# An antibody Fv against an Actinomycetes ferredoxin

Target ferredoxin: MKVTVDQDKCVSSGQCVLNASEVFDQRDEDGVVVLLESEPGPDQIDNARRAAAACPALAIEIQD

Starting Fv, numbered sequentially along its heavy (H:) and light (L:) chains: VH: QVQLVQSGAEVKKPGSSVKVSCKASGYTFTSHLINWVRQAPGQGLEWMGWISPYSGVTYYNPKFKGRVTITADKSTSTAYMELSSLRSEDTAVYYCARNGYDNALDYWGQGTTVTVSS VL: DIVMTQSPDSLAVSLGERATINCRSSQSLLSSSSSKLLEWYQQKPGQPPKLLIYKASNRASGVPDRFSGSGSGTDFTLTISSLQAEDVAVYYCFHQYNGLATFGGGTKVEIK

Co-folded model of the target and the binder:
Amino acid sequence: MKVTVDQDKCVSSGQCVLNASEVFDQRDEDGVVVLLESEPGPDQIDNARRAAAACPALAIEIQD
Amino acid sequence: QVQLVQSGAEVKKPGSSVKVSCKASGYTFTSHLINWVRQAPGQGLEWMGWISPYSGVTYYNPKFKGRVTITADKSTSTAYMELSSLRSEDTAVYYCARNGYDNALDYWGQGTTVTVSS
Amino acid sequence: DIVMTQSPDSLAVSLGERATINCRSSQSLLSSSSSKLLEWYQQKPGQPPKLLIYKASNRASGVPDRFSGSGSGTDFTLTISSLQAEDVAVYYCFHQYNGLATFGGGTKVEIK
């Protein structure tokens, strides 16, 4: 699995971090998503998929 | 003003189901998760699950899996929680609450009392 | 799953004195992302909970300066530096992790 983020699309919702805090972070100054791990391990696949599905504005892309 | 206004109190028999509504106003409904939290009399708070009104994705506390269904209607800015196969221990106040941008539960509904008795 | 354990279950404190409430997680919250998802809520009788502290140490809007949060890893603390009568309530810690969420058991604070 490969994960990418488009920070320009991010609405700073925080839902990515809530669902996958080992894969995503938020910048302290504006809440914009930060990618911590572009190739998450097996134990984080479901969390990353849920983050992408829940997040408004489609700022997260998943490639299998 | 952000508001979450819940439906009124319910009295139910064991084995039935209840559906509580939570109407949101004062913000972009699809930008924030809605959580459901319950509190039995004299007990602590218990998280039940959340929904993304944007996509309809849900995630549930495993304790309730199979009995709880959370839904949202974008056209009315209303979230719903349905609890089935009710038991007396499901007697509680049920709250909806939204995640703010920092993920804290920044606004809460007034609560809905559900009483399950024979 | 993460379990959040609060102590004490209840606490009686004289007006103007310090109240200290502890919350311990069953799993270390050492990353900055995980600690950003720890909150404290206040609940007064007959009311819904109210957010006090988010990101472990940040006061929510309108919360008096006497409330402070601290801690990291597995151990977190809510402190009321000078207890007021209106602070009588039950206090809950709360953590969200990988989509799940858990409240601590609550700590009832009373006037001694």

Every structure and every effect on binding described here is predicted by computer, not measured.

## The heavy-chain loops

Carrying H:D102R, the Fv is predicted to bind more strongly than the starting design. H:Asp102, in CDR-H3, makes no lasting contact, whereas arginine lies against the target's Asp28 and hydrogen-bonds to the backbone of Arg27 and Asp28 (target residues take no prefix). L:Lys55 gains a salt bridge to Asp28, though H:Leu33 loses touch with Leu18. A long, positive side chain probably suits this acidic loop. The design becomes the template, the best so far and the base for further edits.

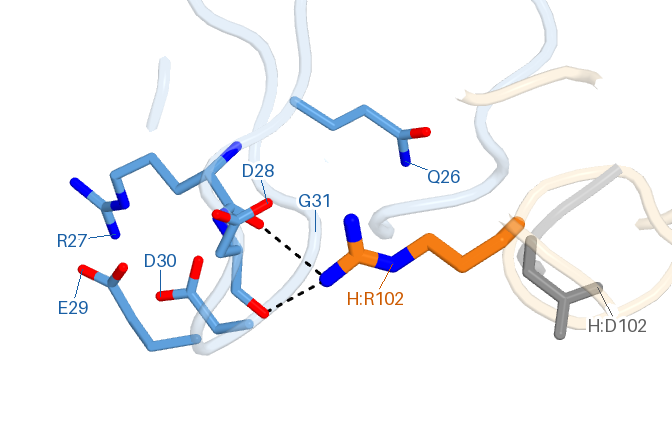
H:D102R beside Arg27 and Asp28, with the old side chain in gray, the new one in orange and target residues in blue. Dashes in these pictures mark polar contacts in a single prediction; the text goes by what most predictions agree on, which may be fewer bonds.

Given H:H32S and H:Y54I, the next design is expected to fall short of the template. Histidine and serine at H:32 both only graze Gln15. In CDR-H2, H:Tyr54 covers Cys55 and Pro56, while isoleucine reaches only Pro56. That loss may matter, but the two edits cannot be judged separately.

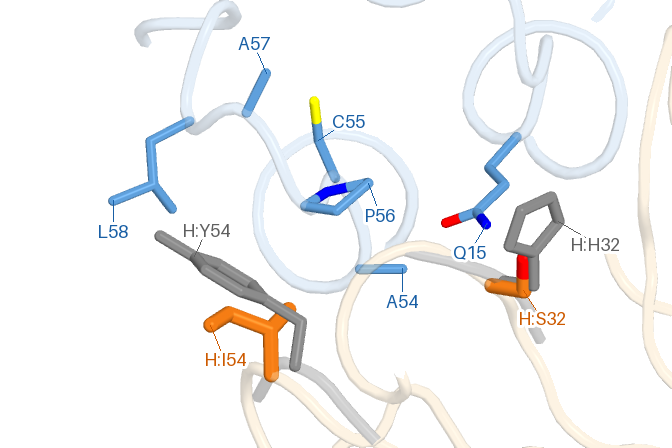
H:Y54I and H:H32S, with Gln15, Cys55 and Pro56.

When H:S55T is applied, predicted binding stays about the same. Threonine keeps serine's hydrogen bond to the Ala53 backbone and adds nonpolar contact with that residue. Gains nearby may be offset by losses, including the H:Ser31 hydrogen bond to Gln15 and the L:Lys36 salt bridge to Asp28. The template keeps serine.

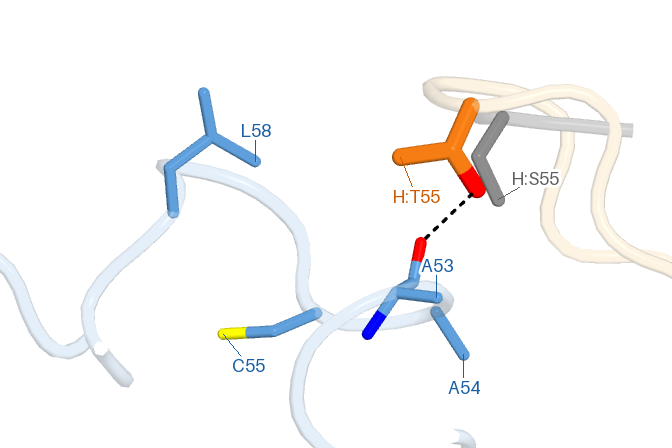
H:S55T next to Ala53 and Ala54.

With H:L33N, the modelled interaction is far weaker than the template's. H:Leu33, in CDR-H1, rests against Gln15. With asparagine the Fv cannot be placed reliably on the target, so there are no new contacts to read. A polar amide may be a poor substitute for leucine's nonpolar surface.

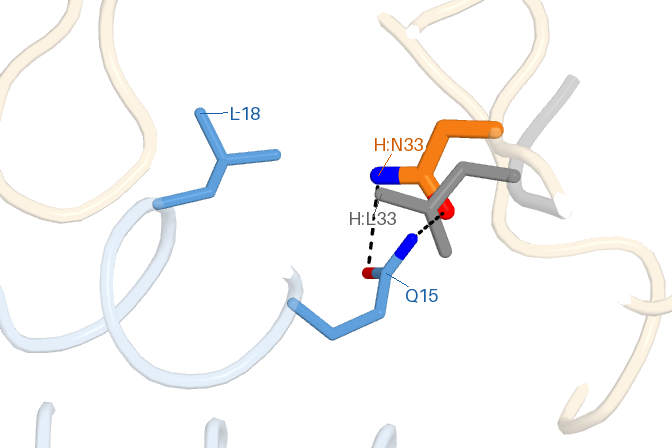
H:L33N near Gln15 and Leu18.

Given H:R102Q, the design should bind less well than the template. Glutamine only brushes Gln26, giving up arginine's hold on Arg27 and Asp28. Being polar is apparently not enough here, and arginine's reach and charge probably both count.

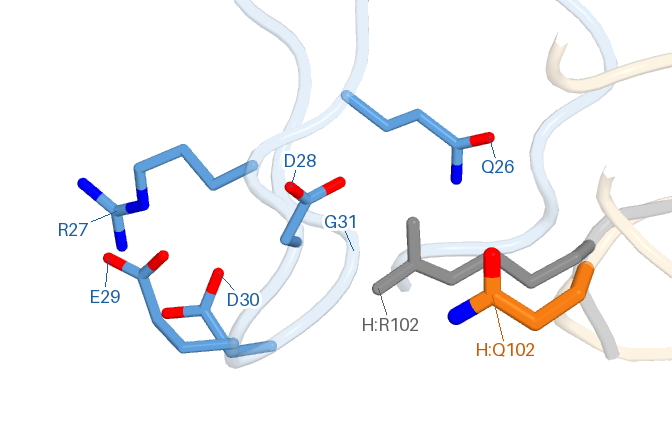
H:R102Q beside Gln26, Arg27 and Asp28.

When H:V57Y is applied, binding should remain much as it is. H:Val57, in CDR-H2, touches Ala53, and the larger tyrosine extends to Arg50 as well. H:Tyr59 gains a hydrogen bond to Arg50, and H:Arg102 a salt bridge to Asp28. These additions bring no clear benefit, for reasons the contacts do not reveal, and valine stays.

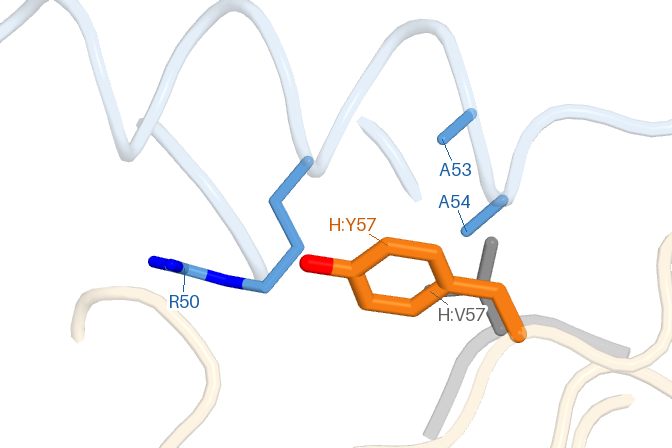
H:V57Y with Arg50 and Ala53.

Carrying H:Y101F, the Fv roughly matches the template in predicted binding. H:Tyr101, in CDR-H3, just skims Asp28, while phenylalanine settles against Asp30. The hydroxyl seems dispensable, but removing it offers no advantage, so the edit is not kept.

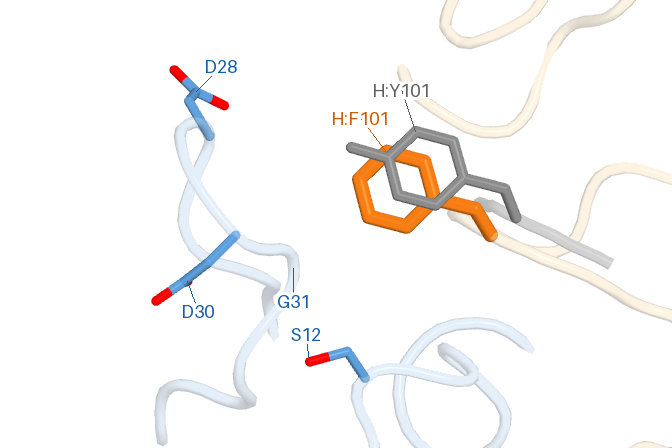
H:Y101F near Asp28 and Asp30.

Given H:S55N and H:R102E, the design is expected to fall far below the template. Asparagine preserves the hydrogen bond to the Ala53 backbone, though H:Tyr54 slips off Cys55. Glutamate loses arginine's backbone hydrogen bonds and hardly reaches Gln26 or Asp28. Repulsion from the acidic loop would fit the earlier results at H:102, but a cost from asparagine cannot be excluded.

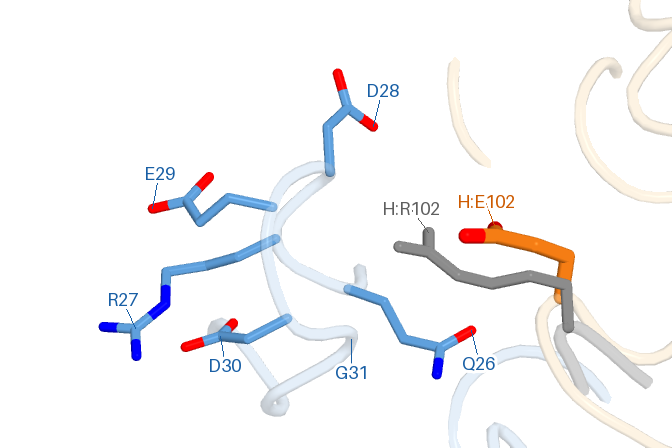
H:R102E facing Gln26 and Asp28.

## CDR-H1 and CDR-H2

When H:L33I is applied, binding should weaken sharply. Isoleucine still meets Gln15, but H:Ser31 loses its backbone hydrogen bond to that residue and H:Tyr54 loses Cys55. Branching closer to the backbone may disturb the surrounding loops. Together with the asparagine result, this suggests that H:33 needs leucine's shape and not just a nonpolar side chain.

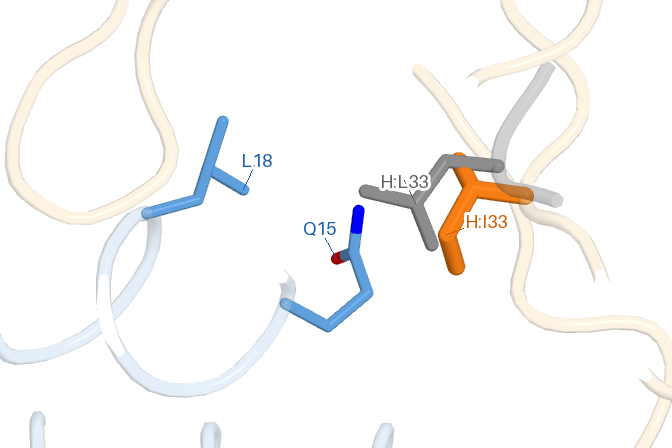
H:L33I near Gln15 and Leu18.

Carrying H:Y54R and H:Y59L, the Fv forms a weaker predicted interaction than the template does. Arginine gives up Cys55 but touches Pro56 and hydrogen-bonds to its backbone, while leucine, like H:Tyr59, lies against Arg50. The light chain gains contacts with Ser21 but loses that of L:Leu37 with Val17. H:Trp50 loses contact with Ala54, and H:Ser52 its hydrogen bond there. This looser grip on Ala54 may explain the decline, whichever edit causes it.

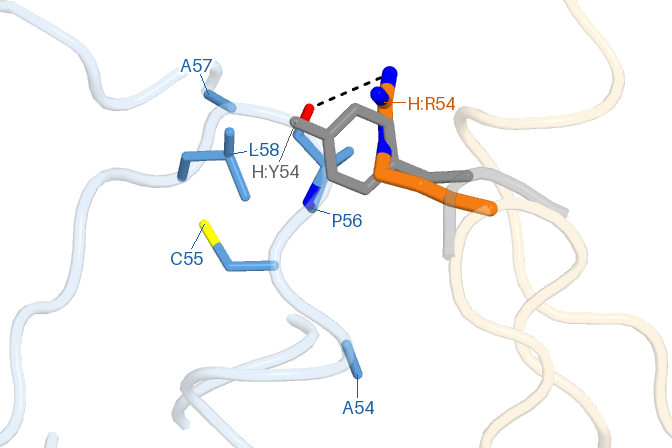
H:Y54R beside Cys55 and Pro56.

Given H:S31Y and H:Y54G, the design is expected to surpass the template. At H:31, a backbone hydrogen bond to Gln15 gives way to a tyrosine ring against Val11. Glycine at H:54 abandons Cys55 and Pro56, while H:Val57 gains Ala54. The ring may supply useful nonpolar contact, and glycine may let CDR-H2 settle differently, but neither edit is tested alone. Both enter the template.

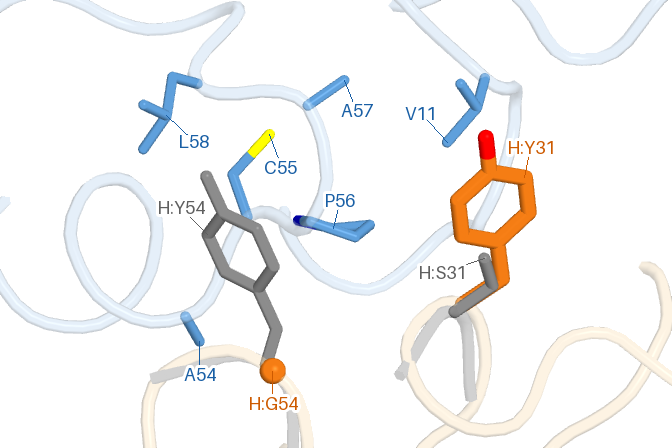
H:S31Y and H:Y54G, with Val11, Cys55 and Pro56.

When H:S52A is applied, predicted binding changes little. Alanine still touches Ala54 but cannot make serine's hydrogen bond to its backbone. Elsewhere, H:Arg102 gains a salt bridge to Asp28 and L:Asn98 loses a hydrogen bond to Asn47. A small side chain seems sufficient here, though the template retains serine.

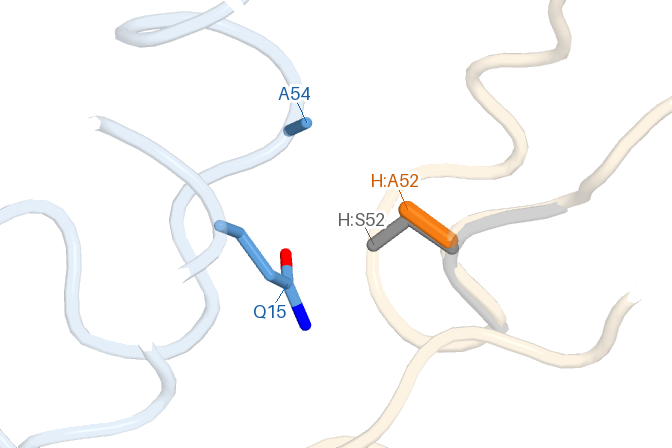
H:S52A next to Ala54.

## The light-chain loops and CDR-H2

With L:S32K, the computed interaction is weaker than the template's. L:Ser32, in CDR-L1, sits at the fringe of Asp25, whereas lysine reaches Glu22 and Leu36 and forms a salt bridge with Glu37. Some other contacts appear, but H:Asn103 loses Leu18 and L:Asn98 loses its hydrogen bond to Asn47. The gains at the rim may come at the expense of the central fit.

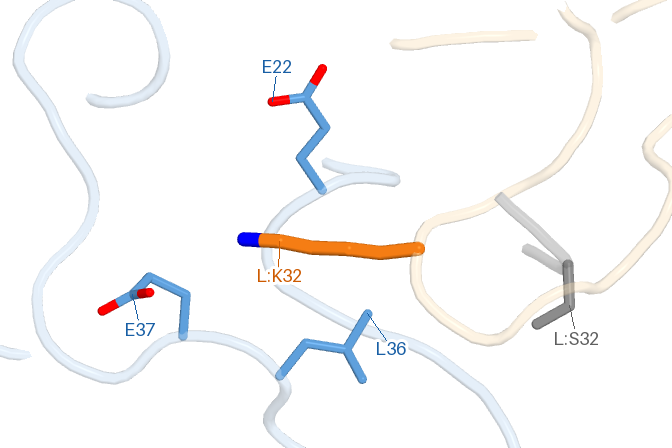
L:S32K with Glu22, Leu36 and Glu37, the old binder overlaid on the new pose.

Given L:G99V, the design is expected to bind far less well than the template. L:Gly99, in CDR-L3, makes a backbone-to-backbone hydrogen bond with Leu18. The valine design has no dependable modelled arrangement on the target. So close an approach may leave little room for a side chain, or may need a backbone conformation that glycine adopts most easily.

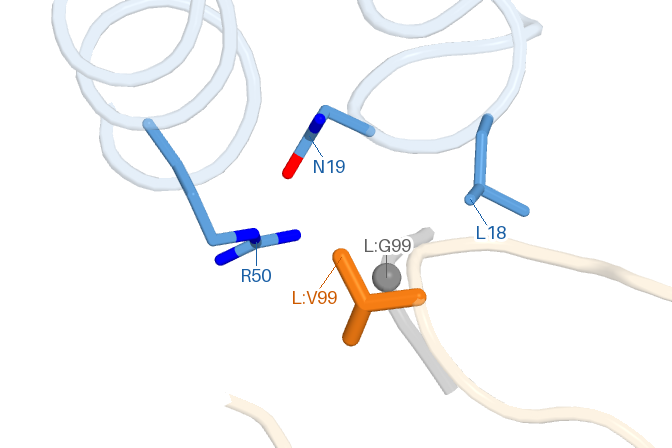
L:G99V near Leu18, Asn19 and Arg50.

When H:Y59E is applied, binding should weaken. H:Tyr59 lies along Arg50, but glutamate scarcely reaches it and forms no salt bridge despite the opposite charge. H:Trp50 also loses Arg50, and H:Asn103 loses Leu18. This arginine seems better served by a broad surface to lie against than by an acid.

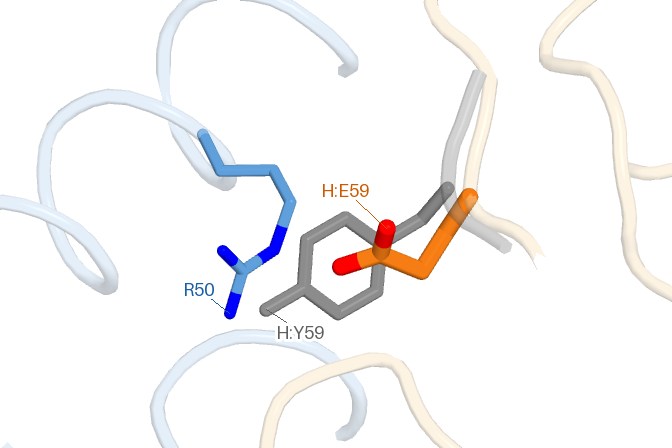
H:Y59E beside Arg50.

Carrying H:S55T, now alongside H:Tyr31 and H:Gly54, the Fv is predicted to bind more strongly than the template. Threonine keeps the hydrogen bond to the Ala53 backbone and fits against both Ala53 and Ala54, without the losses seen earlier. The neighboring glycine may make room for its extra methyl group. An edit that was neutral on an earlier template helps on this one, and it is carried forward.

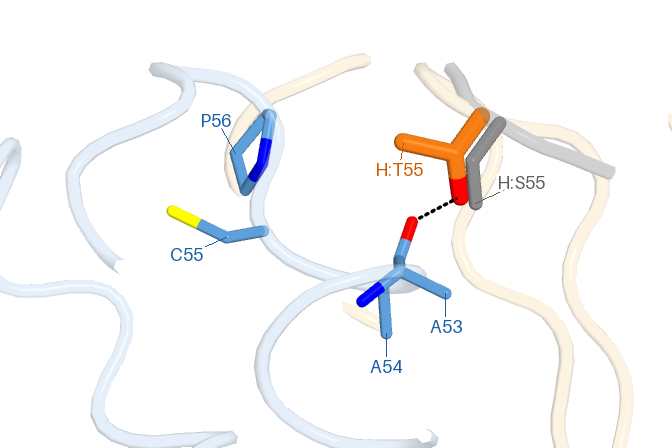
H:S55T against Ala53 and Ala54.

Given L:G99L, predicted binding falls far short of the template's. Leucine preserves the backbone hydrogen bond with Leu18 and adds contact with Leu18, Asn19 and Arg50. H:Asn103 gains a hydrogen bond to Gln26, but L:Tyr97 and L:Asn98 lose theirs to Glu22 and Asn47, and H:Arg102 no longer lies against Asp28. As with valine, added bulk probably disrupts the fit of CDR-L3.

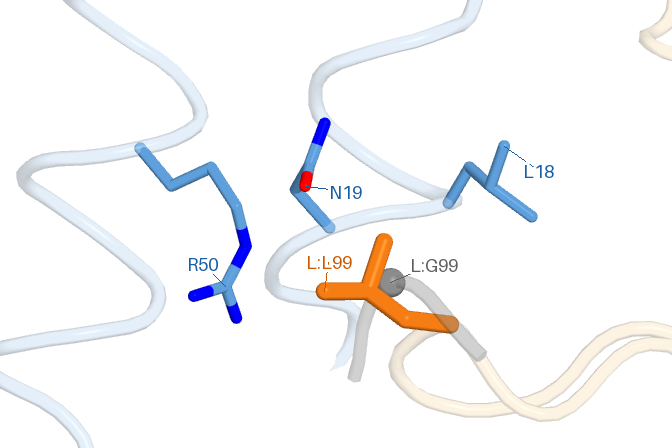
L:G99L among Leu18, Asn19 and Arg50.

When H:V57A is applied, the modelled interaction weakens. Alanine touches Ala53 and Ala54 just as valine does, and H:Tyr59 gains a hydrogen bond to Arg50, but H:Thr55 loses Ala54. Since the larger tyrosine was tolerated earlier, H:57 probably needs about valine's bulk or more to fill this spot. Valine stays.

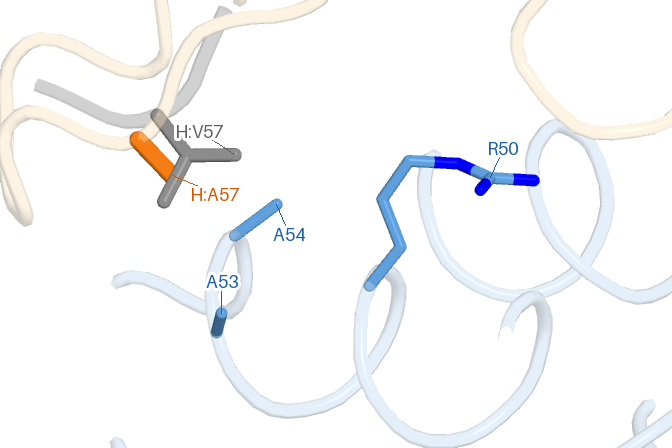
H:V57A beside Ala53 and Ala54.

## The interface as a whole

The best design combines H:S31Y, H:Y54G, H:S55T and H:D102R. It is predicted to bind far better than the starting Fv, and its interface is modelled with confidence.

Its sequence: VH: QVQLVQSGAEVKKPGSSVKVSCKASGYTFTYHLINWVRQAPGQGLEWMGWISPGTGVTYYNPKFKGRVTITADKSTSTAYMELSSLRSEDTAVYYCARNGYRNALDYWGQGTTVTVSS VL: DIVMTQSPDSLAVSLGERATINCRSSQSLLSSSSSKLLEWYQQKPGQPPKLLIYKASNRASGVPDRFSGSGSGTDFTLTISSLQAEDVAVYYCFHQYNGLATFGGGTKVEIK

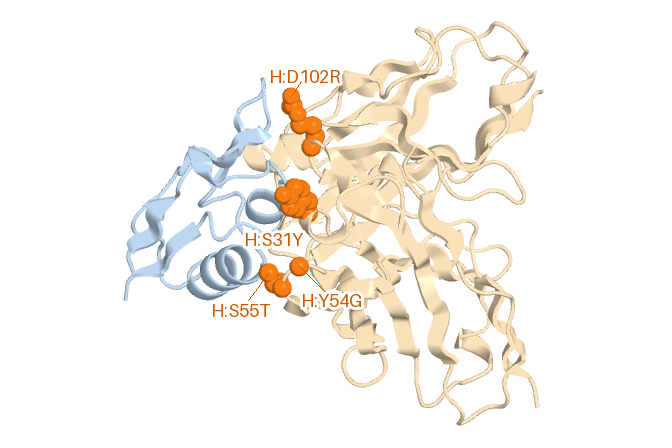
The whole final complex, with the target in pale blue, the Fv in pale orange and the side chains that differ from the start as orange spheres.

The predictions favor a close fit around the target's Leu18, which is surrounded by H:Leu33, H:Trp50, H:Asn103, L:Leu37 and L:Gln96 and hydrogen-bonded to the backbone of L:Asn98 and L:Gly99. Leucine at H:33 and glycine at L:99 appear especially hard to replace.

At the acidic loop, they favor positive charge, with H:Arg102, L:Lys36 and L:Lys55 all forming salt bridges to Asp28. Along the helix bearing Arg50, Ala53 and Ala54, they favor a small residue at H:52, threonine at H:55, valine or something larger at H:57, and tyrosine at H:59. Tyrosine at H:31, against Val11, is favored as a pair with glycine at H:54.

The predictions argue against bulk at L:99, asparagine or isoleucine at H:33, and an acidic or neutral replacement for H:Arg102. They also discourage adding a charge merely because an opposite one is nearby, as with lysine at L:32 or glutamate at H:59. New contacts seem to help only when the existing fit survives them.